# Shaping a nanobody against a DUF1292 domain-containing protein

The starting design is a 121-residue nanobody with no reliable predicted placement on its target, a DUF1292 domain-containing protein. Every structure and binding outcome here is computed, and none comes from an experiment.

Target sequence: MSVSIKEAAMRRDEEGSYVGKTVFELEGHKAGYEINFFSKKGKDWDYSLSFADEPGSEELFLELDARLEEDDELFDLLLDAALDAEQA

Starting nanobody: QVQLQESGGGLVQAGGSLRLSCAASGRGFSRFRIGWYRQAPGKERELVATISAYRRTKYADSVRGRFTIARDNAKNTVYLQMNSLNPEDTAVYYCNADRYSALLNELYDYWGQGTQVTVSS

Predicted complex (target, then binder):
């Protein structure tokens, strides 16, 4: 899997919840992506995927979105990049 | 700077159960993927089960339905519950903690010394 991390961030909101993001590119995809993360206690994570800048292929986007639900290594890598950026 | 210590191995009759524990020292345990591996004499080390840092568990086909991995991040401990044991489960069982930070380009990979499980027929 060839993933290029372009930006990552993680912060705590006023309630102490985690709000983060990782901006990345994938080999074979012309568009860049942004995944946003949310967790109240850092144990259970919600996420959403969007294009980082200009919209790309909807088909590839939907394939990536489905892959994120199944590929725990990809998910963990993207989330860990955001967590590493917190106070890095 | 993570140290892993396995315990709970021993001799058990076929059909029996054992619970292995892997206690970790060091910081950041909750950010590691934890896995149990096993190695029988003359064979390659093989994956038994993993529990990801942020998502779910996975099992080798040979143990699915019989073994359960669970983690307790508050105690820095991972467990492997092994039920319905058979002689083919005989091996040294190793605990592994790994984490790759793509942002920092750092690989963290730690292993325990192993605990022997012997299943007699």
């Amino acid at each position: 899997m060839s993933v290029s991390i372009k930006e990552a961030a993680m912060r705590r909101d006023e309630e102490g919840s985690y709000v983060g993001k990782t901006v990345f590119e994938l080999e074979g995809h012309k568009a860049g992506y942004e995944i946003n993360f949310f967790s109240k206690k850092g144990k259970d994570w919600d996420y959403s995927l969007s294009f980082a800048d200009e919209p790309g292929s909807e088909e590839l986007f939907l394939e990536l979105d489905a892959r994120l639900e199944e590929d725990d290594e990809l998910f963990d890598l993207l989330l860990d990049a955001a967590l590493d950026a917190e106070q890095a | 700077q993570v140290q892993l210590q396995e315990s709970g191995g021993g001799l058990v009759q076929a059909g029996g159960s054992l619970r292995l524990s892997c206690a970790a020292s060091g910081r950041g345990f909750s950010r590691f993927r934890i896995g149990w591996y096993r190695q029988a004499p003359g064979k390659e080390r093989e994956l038994v089960a993993t529990i990801s840092a942020y998502r779910r568990t996975k099992y080798a086909d040979s143990v699915r339905g019989r073994f359960t991995i669970a983690r307790d991040n508050a105690k820095n401990t991972v467990y492997l519950q092994m039920n319905s044991l058979n002689p083919e489960d005989t091996a040294v069982y190793y605990c592994n903690a790994d984490r790759y930070s793509a942002l920092l380009n750092e690989l963290y990979d730690y292993w325990g010394q192993g605990t022997q499980v012997t299943v007699s027929s």

Residues are numbered sequentially along each chain, not by an antibody scheme. The binder's three variable loops are CDR1, CDR2 and CDR3. Each design is made from, and compared with, the best so far, called the incumbent.

## 1. R55T and L103W

What happens when R55T removes a positive charge from CDR2 and L103W puts a large aromatic side chain in CDR3?

Result: The design is predicted to bind worse. Neither it nor the start has a dependable placement, so contacts cannot explain why.

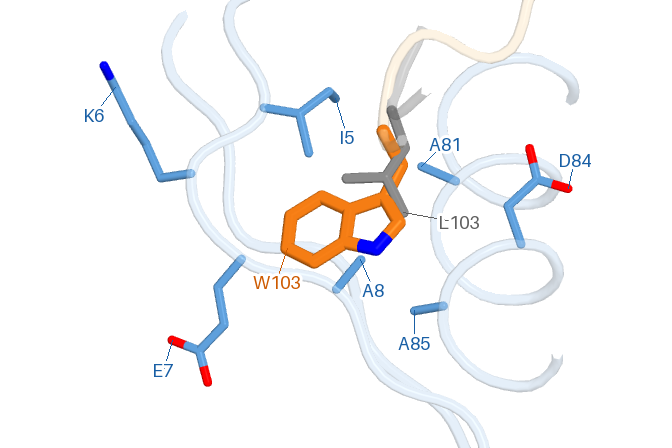
L103W is shown with the old side chain gray, the new one orange and target residues, including Ile5, Ala81 and Asp84, blue. In every panel, a dashed line is a polar contact in that particular model; the text goes by what most predictions agree on, which may be fewer bonds.

## 2. Y54R and L103V

Does it help to trade a CDR2 ring for a positive charge with Y54R, while L103V shortens a hydrophobic CDR3 side chain?

Result: Predicted affinity decreases. The binding site remains uncertain, and both substitutions are dropped.

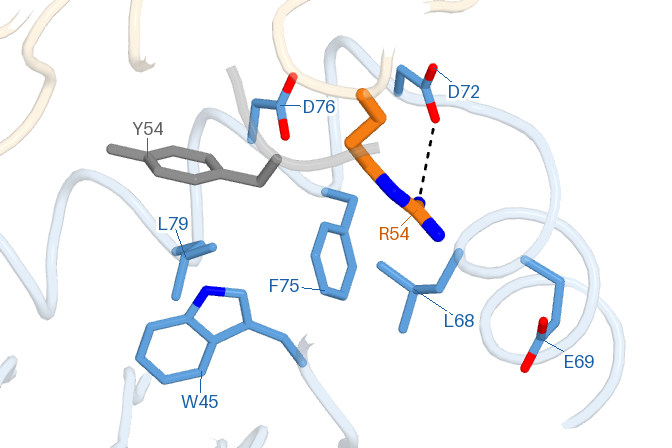
Y54R is shown with target residues including Trp45, Asp72 and Asp76.

## 3. S52L and S101Q

What if two small serines grow, S52L adding hydrophobic bulk to CDR2 and S101Q an amide to CDR3?

Result: Predicted affinity is about the same. The nanobody still has no settled position, and the start stays the incumbent.

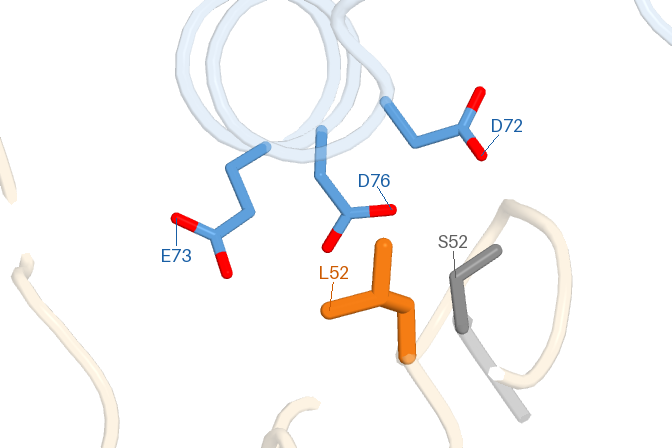
S52L appears with target Asp72, Glu73 and Asp76.

## 4. S52G, A102T and L103D

How does removing a CDR2 side chain with S52G combine with a branched A102T and an acidic L103D in CDR3?

Result: This is a poorer predicted binder. There are no trustworthy contacts to interpret, and the three effects cannot be separated.

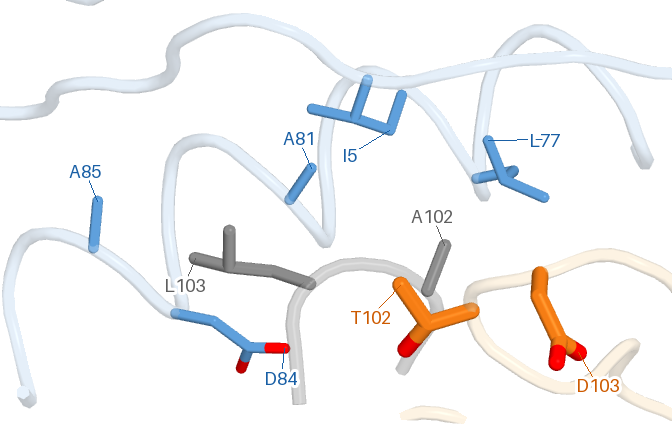
A102T and L103D are shown with target residues including Ile5, Leu77 and Asp84.

## 5. R31F, S101Q and L104Q

What follows when R31F swaps a CDR1 charge for a ring, and S101Q and L104Q put amides in CDR3?

Result: Together they are expected to hurt binding. The interface is undefined, so the cause is unclear, and the binder keeps Arg31.

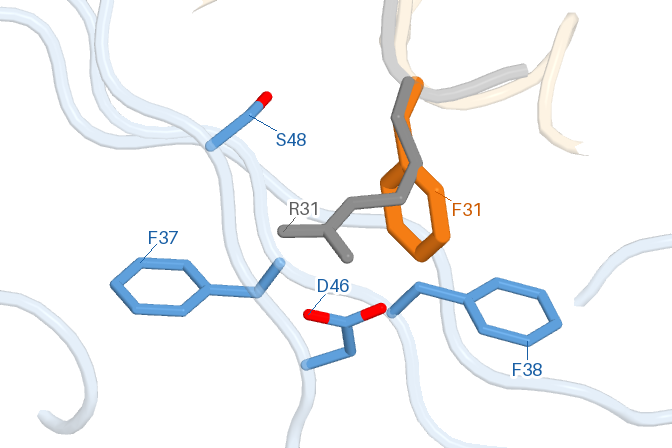
R31F is shown with target Phe37, Phe38, Asp46 and Ser48, the old binder overlaid on the new pose.

## 6. R55I and L103F

Do a nonpolar R55I in CDR2 and an aromatic L103F in CDR3 suit the target?

Result: The pair lowers predicted affinity. Hydrophobic side chains generally need a matching surface to bury against, and no convincing fit emerges.

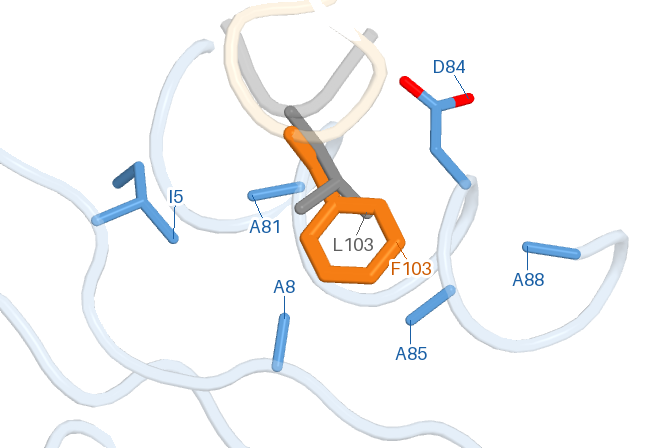
L103F appears with target residues including Ile5, Ala81 and Ala85.

## 7. R99E and L103F

What if L103F comes instead with R99E, a charge reversal in CDR3?

Result: This combination is also predicted to bind worse. Its placement is too uncertain to suggest a reason.

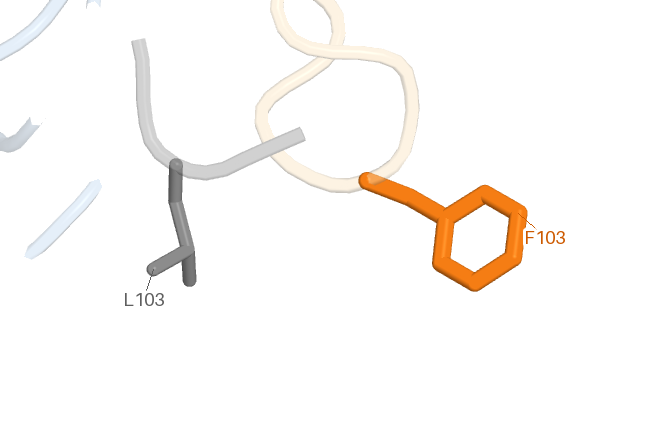
L103F is shown with the old binder overlaid on the new pose and no target residue near enough to draw.

## 8. Y54V and L103I

How do side chains that branch near the backbone fare, with Y54V in CDR2 and L103I in CDR3?

Result: They make a poorer predicted binder. Losing tyrosine's ring and hydroxyl is the bigger chemical change, but nothing isolates it as the cause.

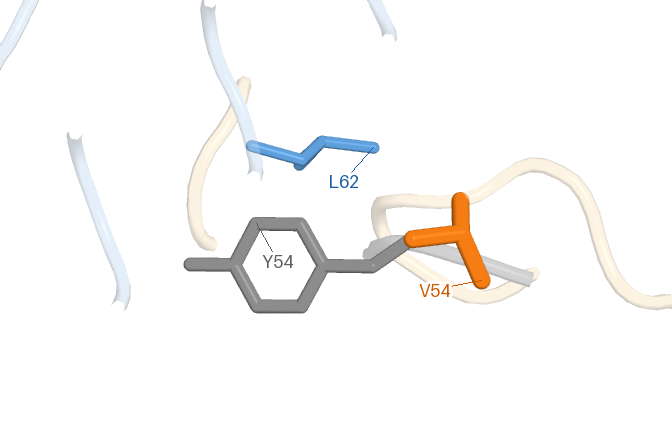
Y54V is shown with target Leu62, the old binder overlaid on the new pose.

## 9. S52H, S101N and L103K

What comes of adding an imidazole to CDR2 with S52H, and an amide and a positive charge to CDR3 with S101N and L103K?

Result: Predicted affinity falls. All three groups can form hydrogen bonds, yet no reliable interface appears.

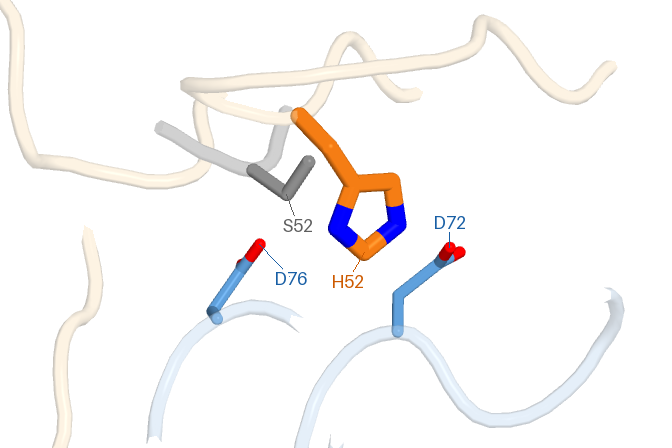
S52H appears with target Asp72 and Asp76.

## 10. R55Q, A102Q and L103F

Do two glutamines, R55Q in CDR2 and A102Q in CDR3, work alongside L103F?

Result: The set is expected to hurt binding, and the pose stays unresolved. Every design carrying L103F has fared worse, though always with other substitutions present.

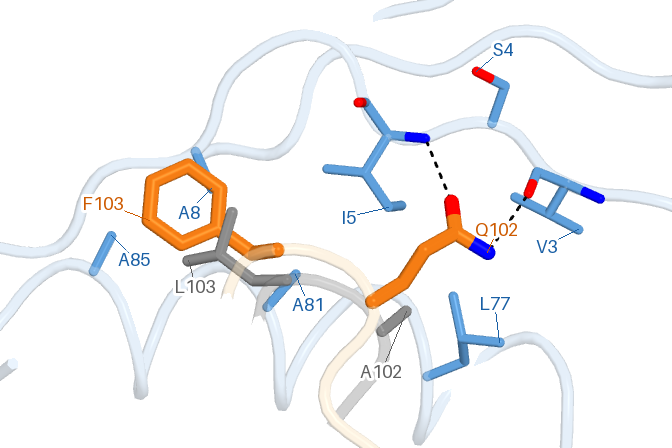
L103F and A102Q are shown with target residues including Val3, Ile5 and Leu77.

## 11. Y54W, Y100K and S101H

What happens when Y54W enlarges the CDR2 ring, while Y100K and S101H bring a positive charge and an imidazole to CDR3?

Result: The nanobody is predicted to bind worse, with no dependable contacts to account for it.

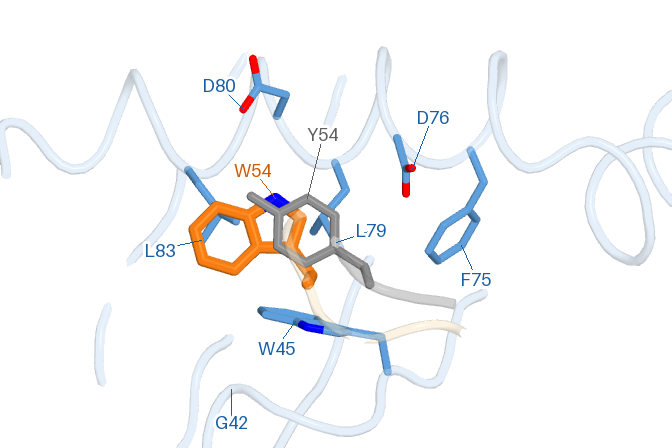
Y54W appears with target residues including Trp45, Leu79 and Asp80.

## 12. R33E and R56K

How does reversing a CDR1 charge with R33E combine with R56K, which keeps a CDR2 position positive?

Result: Predicted affinity decreases. A new negative charge may suit this acidic target poorly, but without a firm pose that is only an inference. The start remains the incumbent.

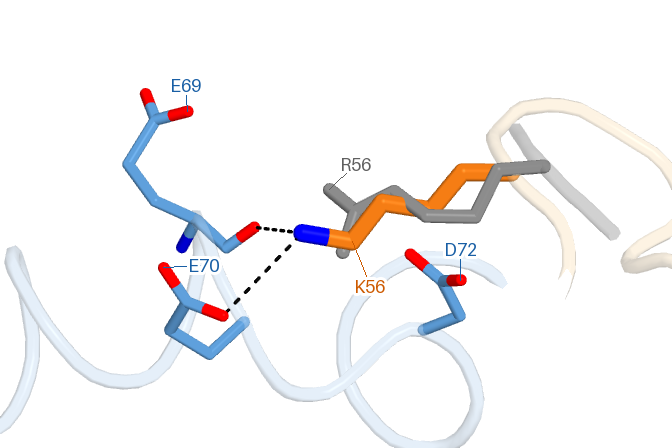
R56K is shown with target Glu69, Glu70 and Asp72.

## 13. D98H, Y100R and S101E

What if CDR3's charges are rearranged, with D98H removing an acid, Y100R adding a base and S101E adding an acid?

Result: This is a better predicted binder, and it becomes the incumbent. The previously unplaced nanobody now has a defined site. Its His98 hydrogen-bonds to and rests against Glu73 on a target helix. Its Arg100 forms a salt bridge, a pairing of opposite charges, with the same glutamate and also lies against target Leu77.

Binder Glu101 makes no lasting contact. A better charge match around target Glu73 plausibly explains the gain, although no single substitution can claim it.

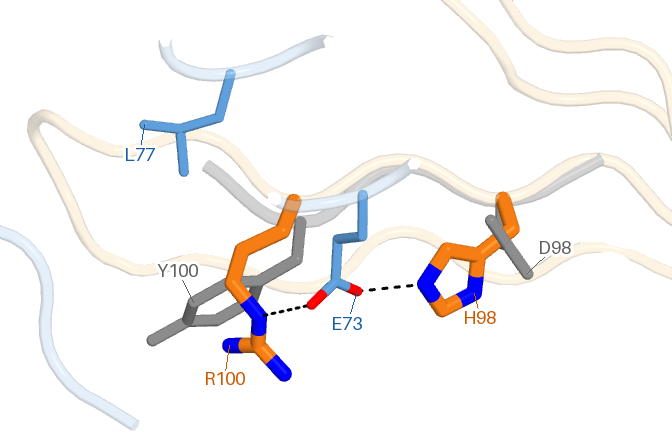
Y100R and D98H are shown with target Glu73 and Leu77, the old binder overlaid on the new pose.

## 14. S52G and L104T

What is the effect of smaller residues, with S52G in CDR2 and a more polar L104T in CDR3?

Result: Predicted affinity increases, and both substitutions carry forward. Binder Ser52 sits against target Asp72, whereas Gly52 only grazes Asp72 and Asp76. Binder position 104 has no steady contact before or after.

Elsewhere, binder Arg56 loses a hydrogen bond to the backbone of target Glu69, and binder Ala102 loses touch with target Ile5. These contacts do not explain the gain, though glycine may let CDR2 settle more easily.

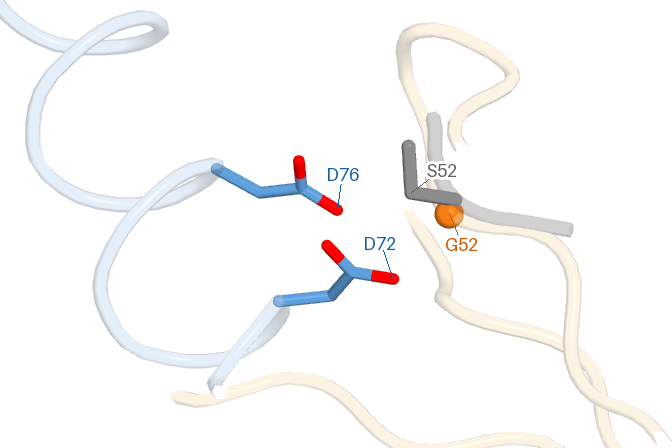
S52G appears with target Asp72 and Asp76.

## 15. L103D and L107M

What if two CDR3 leucines change, L103D to a short acid and L107M to a flexible hydrophobic chain?

Result: The design is predicted to bind better and takes over as incumbent. Binder Leu103 has no stable partner, but Asp103 makes a backbone-to-backbone hydrogen bond with target Val3 and another bond to the backbone of target Ile5. Binder Met107 gives up the leucine's faint contact with target Glu73.

Nearby, binder Ala102 regains target Ile5, while binder Asn105 meets target Ser2 and bonds to the backbone of Val3. The benefit probably comes from fastening CDR3 along the target's first strand. L103D is also part of design 4, so its value may depend on the surrounding loop.

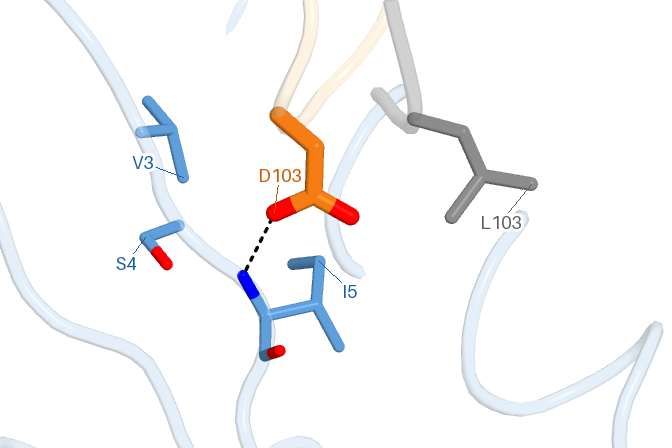
L103D is shown with target Val3, Ser4 and Ile5.

## 16. H98R, A102T and N105V

How does CDR3 respond to a full positive charge from H98R and branched side chains from A102T and N105V?

Result: Together they are expected to help binding, and this becomes the incumbent. Binder Arg98 replaces histidine's hydrogen bond to target Glu73 with a salt bridge. Binder Thr102 keeps alanine's contacts with target Ile5 and Leu77. Binder Val105 loses asparagine's bond to target Val3 but touches Met1 as well as Ser2.

Target Glu73 also gains a salt bridge from binder Arg33 while losing the one from Arg100. Binder Asp103 now hydrogen-bonds to target Ser4, and the backbone of binder Thr104 to target Ser2. Both charge pairing and a closer fit along the strand may contribute.

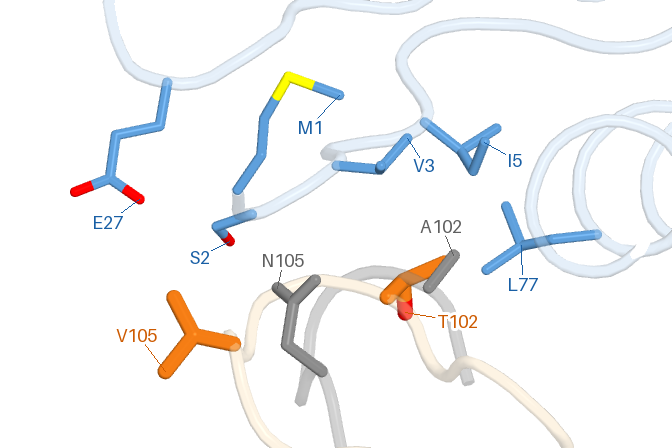
A102T and N105V appear with target residues including Met1, Ser2, Ile5 and Leu77.

## 17. K58E and R99Y

What happens when K58E reverses a CDR2 charge and R99Y exchanges a CDR3 charge for a ring?

Result: Predicted affinity decreases sharply, and the incumbent stays. Binder Lys58 forms a salt bridge with target Asp72, hydrogen-bonds to the backbone of Glu69 and leans on Glu70, while binder Arg99 only brushes target Glu73. After the substitutions, the nanobody can no longer be placed reliably.

Repulsion between binder Glu58 and this acidic patch is a likely cause, although R99Y may contribute.

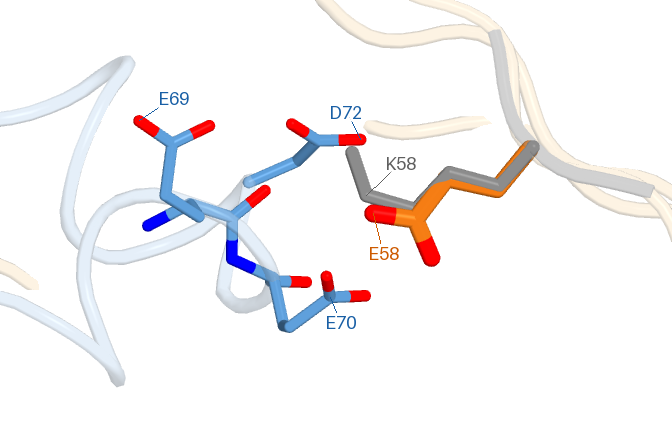
K58E is shown with target Glu69, Glu70 and Asp72, the variant overlaid on the earlier design's pose.

## 18. G52S, Y54N and T104R

What if G52S restores a CDR2 serine, Y54N swaps the nearby ring for an amide, and T104R adds a positive charge to CDR3?

Result: This is a far poorer predicted binder and is not kept. Binder Tyr54 lies across target Asp76, Leu79, Asp80 and Leu83, hydrogen-bonding to Asp80. Asn54 bonds to both aspartates but keeps close packing only with Leu79. Binder Ser52 again sits against target Asp72.

In CDR3, Arg104 loses threonine's backbone bond to target Ser2 and merely skims Met1 and Ser2, while binder Val105 loses target Met1. The added hydrogen bonds apparently cannot make up for the lost contacts, though the blame cannot be divided among the substitutions.

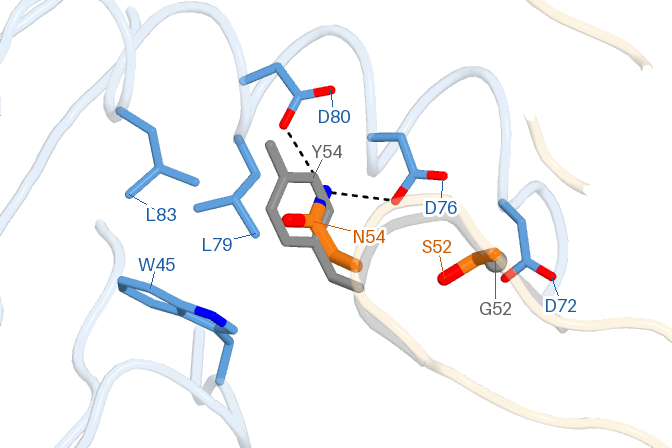
Y54N and G52S appear with target residues including Asp72, Asp76, Leu79, Asp80 and Leu83.

## What this target wants from a binder

Design 16 is the best overall, predicted to bind far better than the start and with a confidently modelled interface. It carries S52G, D98R, Y100R, S101E, A102T, L103D, L104T, N105V and L107M.

Final nanobody: QVQLQESGGGLVQAGGSLRLSCAASGRGFSRFRIGWYRQAPGKERELVATIGAYRRTKYADSVRGRFTIARDNAKNTVYLQMNSLNPEDTAVYYCNARRRETDTVEMYDYWGQGTQVTVSS

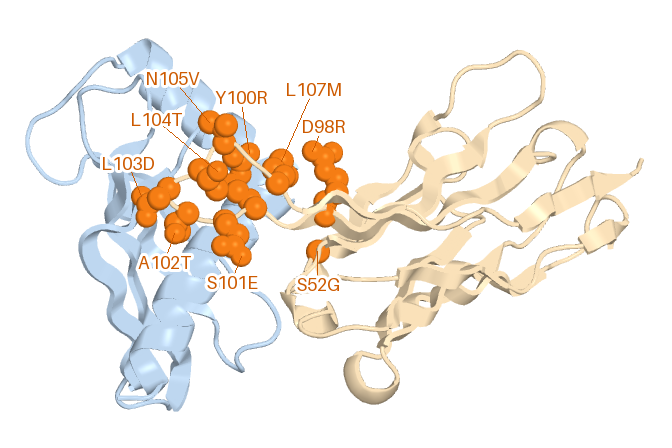
The whole final complex shows the target pale blue, the binder pale orange and side chains that differ from the start as orange spheres.

The predictions favor long, positive side chains facing the target's acidic helices. Binder Arg56 and Lys58 pair with target Asp72, binder Arg33 and Arg98 with target Glu73, and binder Arg31 with target Asp84. Binder Arg100 pairs with target Asp71, despite lying near the like charge of target Arg67.

They also favor close packing among those charges. In CDR2, that means an aromatic Tyr54 reaching target Leu79 and Leu83, a small Ala53 whose backbone bonds to target Asp76, and possibly glycine at 52. In CDR3, a compact Thr102 meets target Ile5 and Leu77, and in the final model Met107 rests against target Glu73. The same loop holds the target's N-terminal segment through hydrogen bonds from Asp103 and the Thr104 backbone, plus nonpolar contact from Val105.

The predictions disfavor combinations that put an acid at binder position 58 or remove the ring at 54, and none with an aromatic residue at 103 helps. Such warnings depend on context: all three substitutions of design 4, a poorer predicted binder than the start, are present in the best design.